Designing a minibinder against a topology modulation protein

The binder covers a mostly helical surface of a topology modulation protein from Bacilli, where aromatic and aliphatic side chains lie among lysines and arginines. All structures and binding effects here are computed, not measured in a laboratory.

Target sequence: MRKIILIGSGGSGKSTLARAMGKKLGYPVDHLDTLLWRPNWEAVSREEQRQIQHMLTSRDTWIIDGNYGGTLDLRIKAADTIIFLDLPRTICLYRALKRTWRYRKTGRPDMAADCPEKLSFDFLKWIWRFPIDKRPSILSTLKATSDKQIIHLTSRRAVKQFLQSLPEA

Starting binder: QDRTFERLQRFLKRAEKKNGDDAFLEAVAFLFRRLNTNPDAVLKALSSSDNPNAKFFYKIFKALLEEDIDIFDD

Predicted complex (target, then binder):
């Protein structure tokens, strides 16, 4: 595996797994959530999203973390490996709340005062509805994909075992 | 005071009467925002709720306040 995408619910641990894999394999890691937003919380244009992703996927090795369903086909076409972090929504929700709670205690100064409340609800809803709104389409896409390595992880133990199985760079 | 609890309880009950999980999740997000400043009122409102998901959020919020309990394997 050399060209890897990670998809999954918020709170599933995609970003953490991507960084751990990048460190272990010696591959560059990019998080779409940080690359596809402008400073005013507006997404970059669809054309810019395509241009950024074409640039990232032209490299010899890469790990890209992010769902972004409107451009997922671009990444699937370029990838050799697809990792779906398919943890139960209850675990994902707990992790998201725990992360948000921890940030409130540290008083992260880079978060806008009015964003945490809206992000918490919209993010909670997105996680809770992921098995309904997103998961069926993802599973259908993975079933239709025959030329890629599919790694479907459904438990935290499976994630740990997968990461441990990876060769050191 | 109990006035904070009564406000949160009424808000949660209104959300429960509306429809579906979206209204309840919005109410839970509202309660979560107040968990740091009014923890007892938030927990009391959740424990008084008839919504089947309220028990789950009560467990989560209580675990967050205690900080030493992970209710799921890491």

The 74-residue binder meets this surface with helix 2, helix 4 and a tail loop. Every residue named below with a number of 90 or above is the target's; the rest are the binder's. Each mutant is built on and compared with the template, the best design so far.

What happens with D22N and N36Q, both in helix 2? D22 forms a salt bridge with K125, and N36 rests against W101. The modelled interface is about as good as before. N22 shifts to F121, Q36 adds R104, and D21 pairs with R129, perhaps offsetting the lost bridge. The template stays.

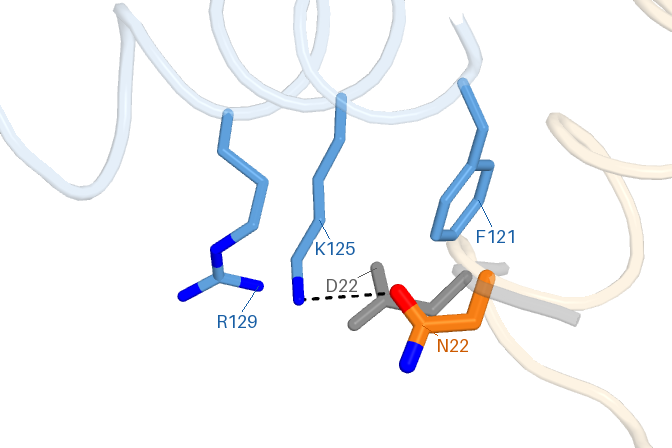
D22N near the target's F121, K125 and R129, with the old side chain gray, the new one orange and target residues blue. These views use one predicted model apiece and draw its polar contacts as dashes; the description keeps to bonds found in a majority of the models.

How about E26W in helix 2 with D73E in the tail? E26 lies against F121, while D73 only grazes R156. Predicted affinity is essentially unchanged, and neither swap is kept. Both new residues repeat the old contacts, so the large ring apparently finds nothing extra to grip.

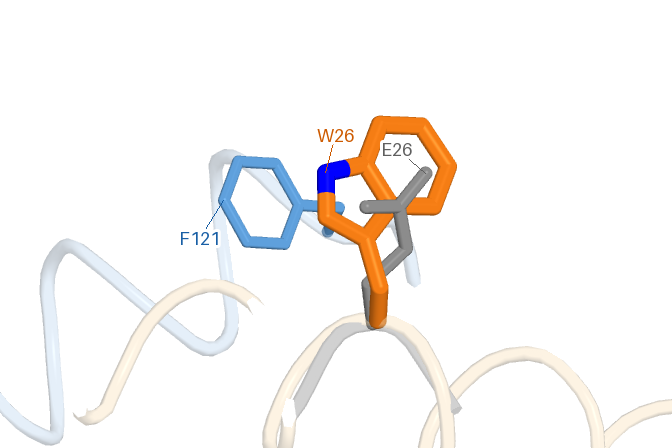
E26W beside the target's F121.

What does E67D do alone? E67, in the tail, makes a salt bridge with K105. The complex is predicted to be about equally stable, so the template stands. The shorter D67 has no lasting partner, suggesting that this bridge contributes little.

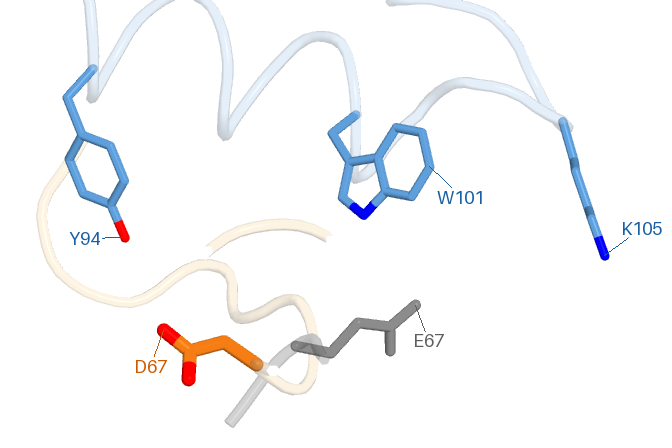
E67D with the target's Y94, W101 and K105.

And L65E, in helix 4? L65 sits against W101. This swap is predicted to destabilize the complex and is dropped. E65 hardly reaches the ring, and a charged group is probably a poor substitute for leucine's nonpolar surface.

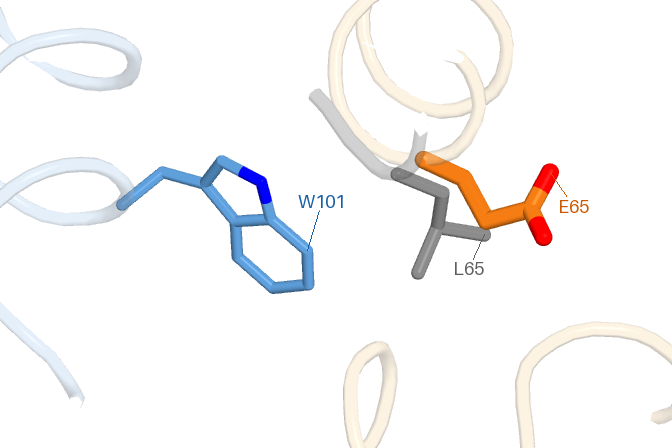
L65E beside the target's W101.

What follows from F57N with E67F? F57, in helix 4, contacts L93 and L97, and E67 pairs with K105. The modelled interface deteriorates, and both swaps are discarded. N57 loses hold of the target, while F67 merely brushes W101. Uncovering the leucines is a plausible cause, though the swaps are not separated.

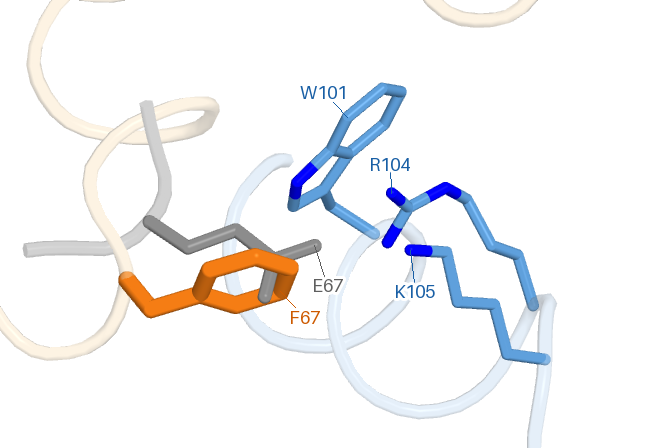
E67F with the target's W101, R104 and K105.

How do N53K and L64V fare in helix 4? N53 skims W128; L64 contacts L97, K98 and W101, with a backbone hydrogen bond to W101. The pair is expected to enhance affinity and enters the template. K53 now lies against W128, and V64 adds Y94. Nearby, F57 reaches W128, F61 reaches L97 and A63 reaches Y94. The helix seems to seat more closely, though either swap could be responsible.

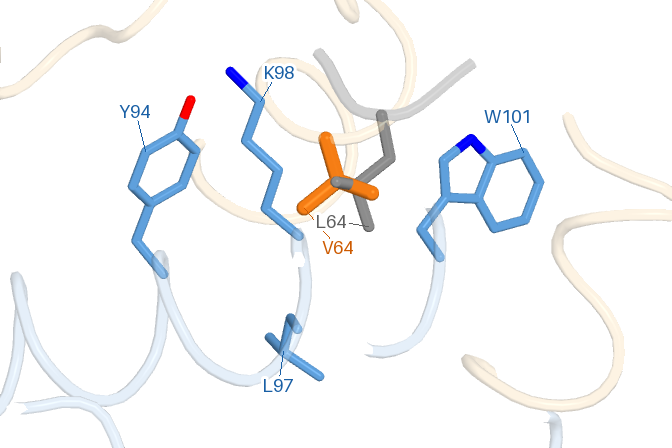
L64V among the target's Y94, L97, K98 and W101.

What about E26R with N36M? E26 touches F121, and N36 touches W101. The result is a predicted loss, so neither is retained. R26 stays on F121 and M36 spreads to T100 and R104, but L35 leaves W101 and D21 loses its hydrogen bond to W128. New contacts may come at their neighbors' expense.

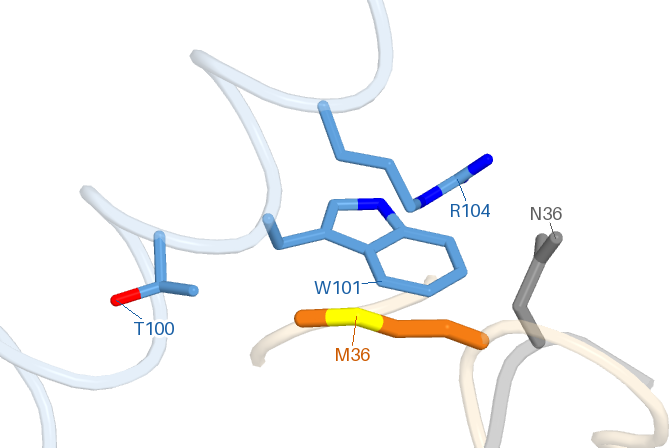
N36M with the target's T100, W101 and R104.

Suppose the swaps are K53E and D73F? K53 rests on W128, and D73 scarcely meets R156. This mutant is expected to reduce affinity and is set aside. F73 settles against R156, but E53 lets go of the target. Lysine's long, positive side chain may suit a tryptophan ring better than an acid does.

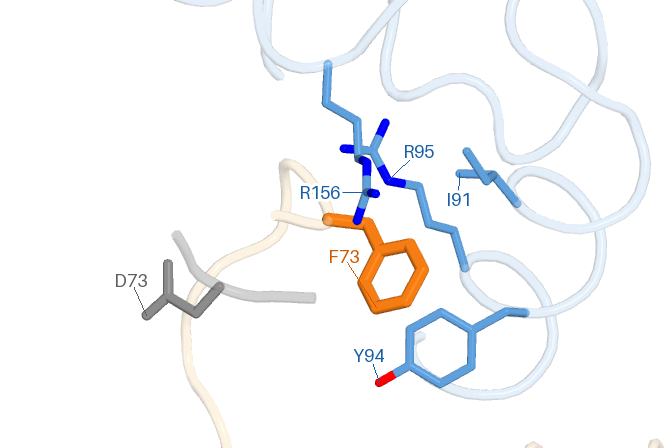
D73F near the target's I91, Y94, R95 and R156, with the old binder overlaid on the new pose.

What comes of F32Q with E67D? F32, in helix 2, contacts L97, T100, W101 and L119; in this template, E67 hydrogen-bonds to W101. Together they are predicted to destabilize the complex, and the template holds. D67 gains a salt bridge with K98, but Q32 keeps only L97 and T100. An amide probably fills this nonpolar site poorly.

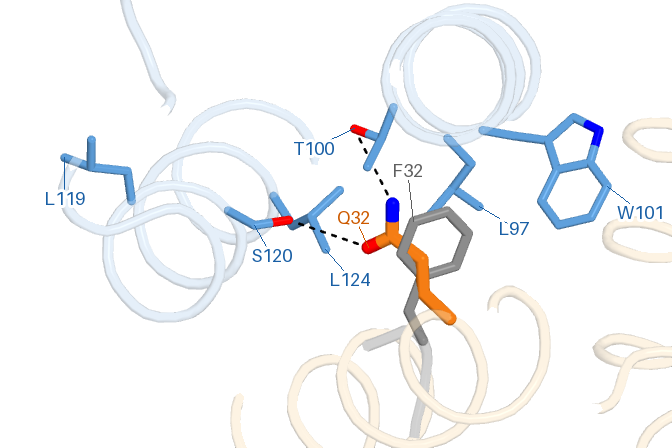
F32Q with the target's L97, T100, W101, L119 and L124.

What if E67D is made by itself on this template, replacing the glutamate that bonds to W101? The modelled interface improves, and the swap is carried forward. D67 pairs with K98, while I69 gains Y94 and R156. This points to F32Q as the liability in the previous mutant. E67D was neutral on the starting binder, so the helix 4 swaps probably position it to reach K98.

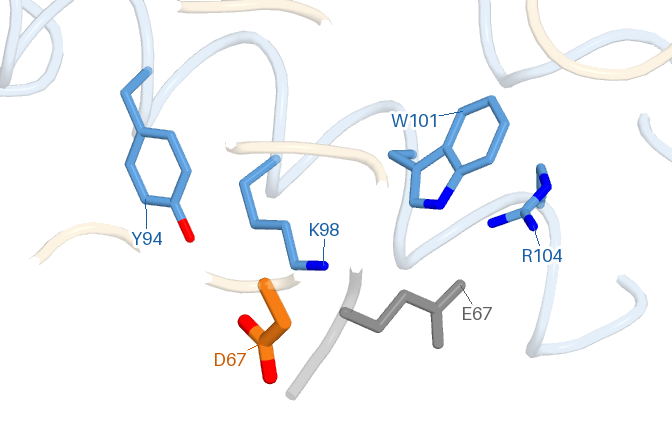
E67D with the target's Y94, K98, W101 and R104.

Where do D21K and D68E lead? D21, in helix 2, touches and hydrogen-bonds to W128; D68, in the tail, grazes Y94. The predicted loss is large, and both are rejected. E68 makes a backbone hydrogen bond to Y94, but K21 disengages, the D67 bridge breaks, and I69 leaves Y94 and R156. Lysine cannot accept a hydrogen bond as aspartate does, though the disturbed tail may matter as much.

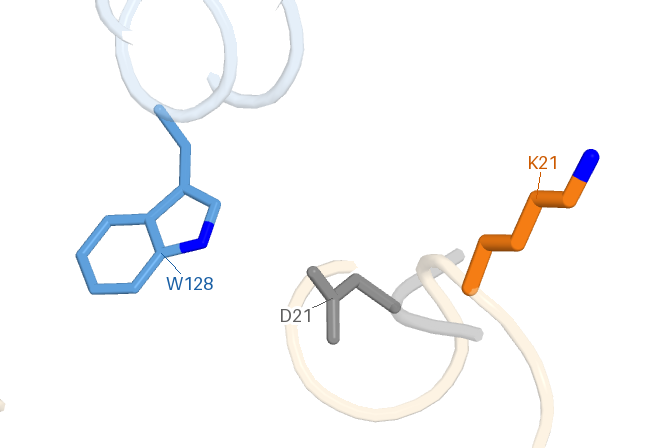
D21K beside the target's W128.

How does T37Y with D70Q compare? T37, in helix 2, has no regular partner, while D70 in the tail forms a salt bridge with R156. The modelled interface deteriorates, leaving the template in place. Y37 reaches P109, but neutral Q70 nearly loses R156. The new contact probably fails to repay the missing charge pair.

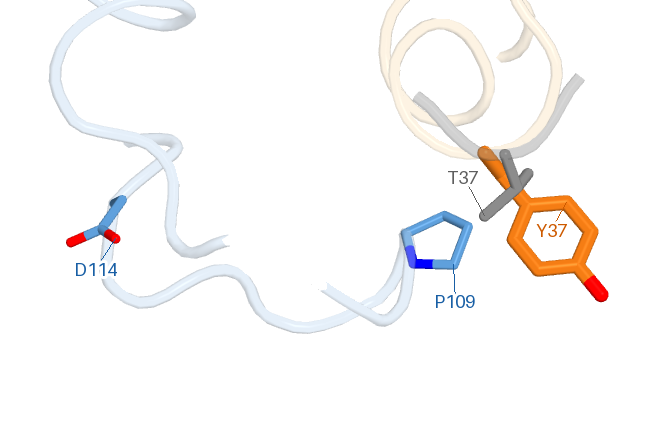
T37Y near the target's P109 and D114.

And E26R together with F57W? E26 lies on F121, and F57 now contacts L93 and W128. The pair is predicted to stabilize the complex and joins the template. R26 still touches only F121, whereas W57 spans L93, L97, L124 and W128. The larger ring filling this hydrophobic patch is the likelier explanation, although neither swap is tested alone.

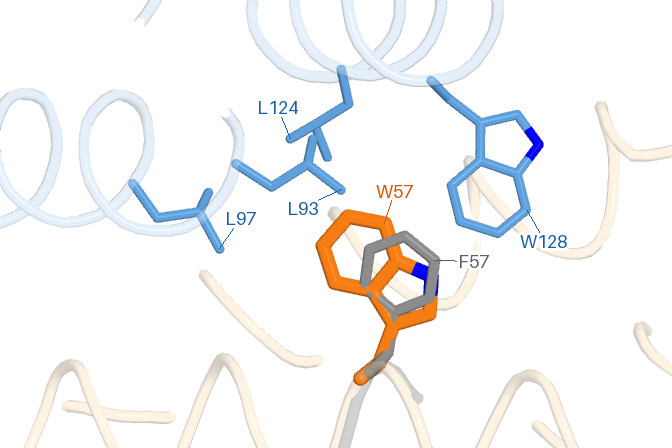
F57W among the target's L93, L97, L124 and W128.

What do N36M and I69E bring? N36 contacts W101, and I69 in the tail lies against Y94, R95 and R156. They are expected to reduce affinity sharply and are not kept. M36 adds R104 and E69 forms a salt bridge with R95, yet L35 leaves W101, and F56 and W57 leave L93. The new polar contacts may not compensate for lost nonpolar packing.

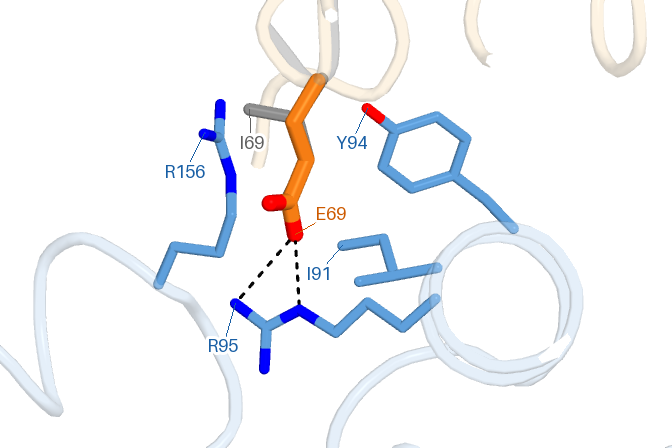
I69E with the target's I91, Y94, R95 and R156.

What if N36M is paired with F72L instead? N36 touches W101, while F72 in the tail covers T90, I91 and Y94. This is a predicted loss, and the template is unchanged. M36 again adds R104, but L72 retains only Y94, suggesting that leucine is too small here. Each mutant with N36M has fared worse, but always with another swap present.

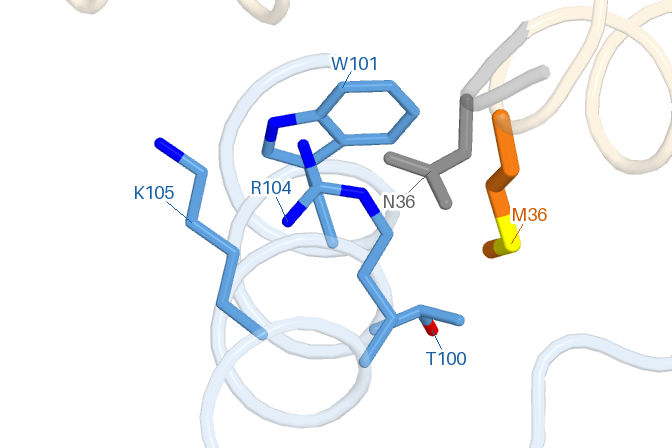
N36M with the target's T100, W101, R104 and K105.

What happens with V64L, restoring the original leucine, and D70N? V64 contacts Y94, K98 and W101, with a backbone hydrogen bond to K98; D70 pairs with R156. The modelled interface deteriorates greatly, and both are discarded. L64 adds L97 and moves its backbone bond to W101, but F61 loses L97, and N70 and I69 lose R156. As with D70Q, removing the charge may loosen the tail, and leucine may also shift helix 4.

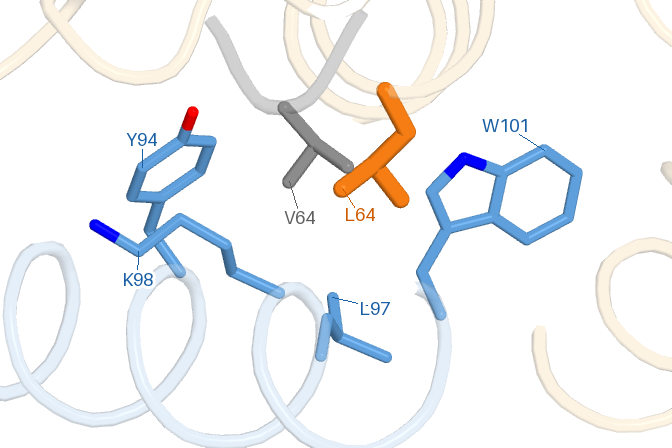
V64L among the target's Y94, L97, K98 and W101.

The best design carries E26R, N53K, F57W, L64V and E67D. It is predicted to bind far better than the starting binder, and its modelled interface is a confident one.

Final binder: QDRTFERLQRFLKRAEKKNGDDAFLRAVAFLFRRLNTNPDAVLKALSSSDNPKAKFWYKIFKAVLEDDIDIFDD

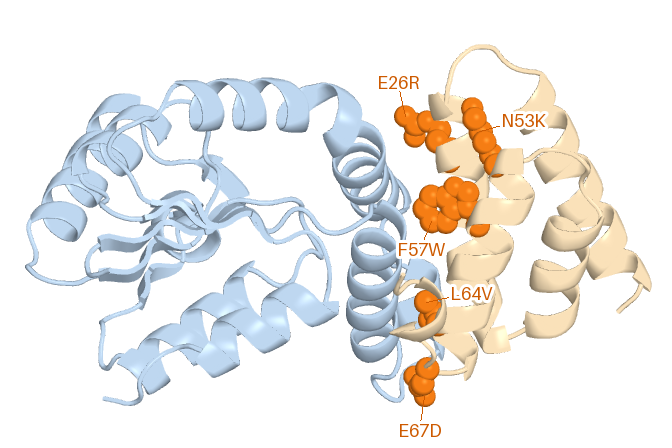
The final complex, with the target pale blue, the binder pale orange and side chains that differ from the start as orange spheres.

So what does this target want? The predictions favor a nonpolar core: phenylalanine at binder position 32 against L97, T100 and W101, tryptophan at 57 between L93 and W128, a compact valine at 64, and leucine at 65 on W101. In the tail, they favor isoleucine at 69 and phenylalanine at 72 around Y94.

Around that core, they favor aspartates at 21 for W128, at 67 for K98 and at 70 for R156. Position 26 appears tolerant, and the case for lysine at 53 is less certain, since it has no steady contact in the final model. Several of these preferences rest on paired swaps. The predictions argue against polar residues in the core, removing the acids at 21 and 70, and adding outlying contacts at the cost of central packing.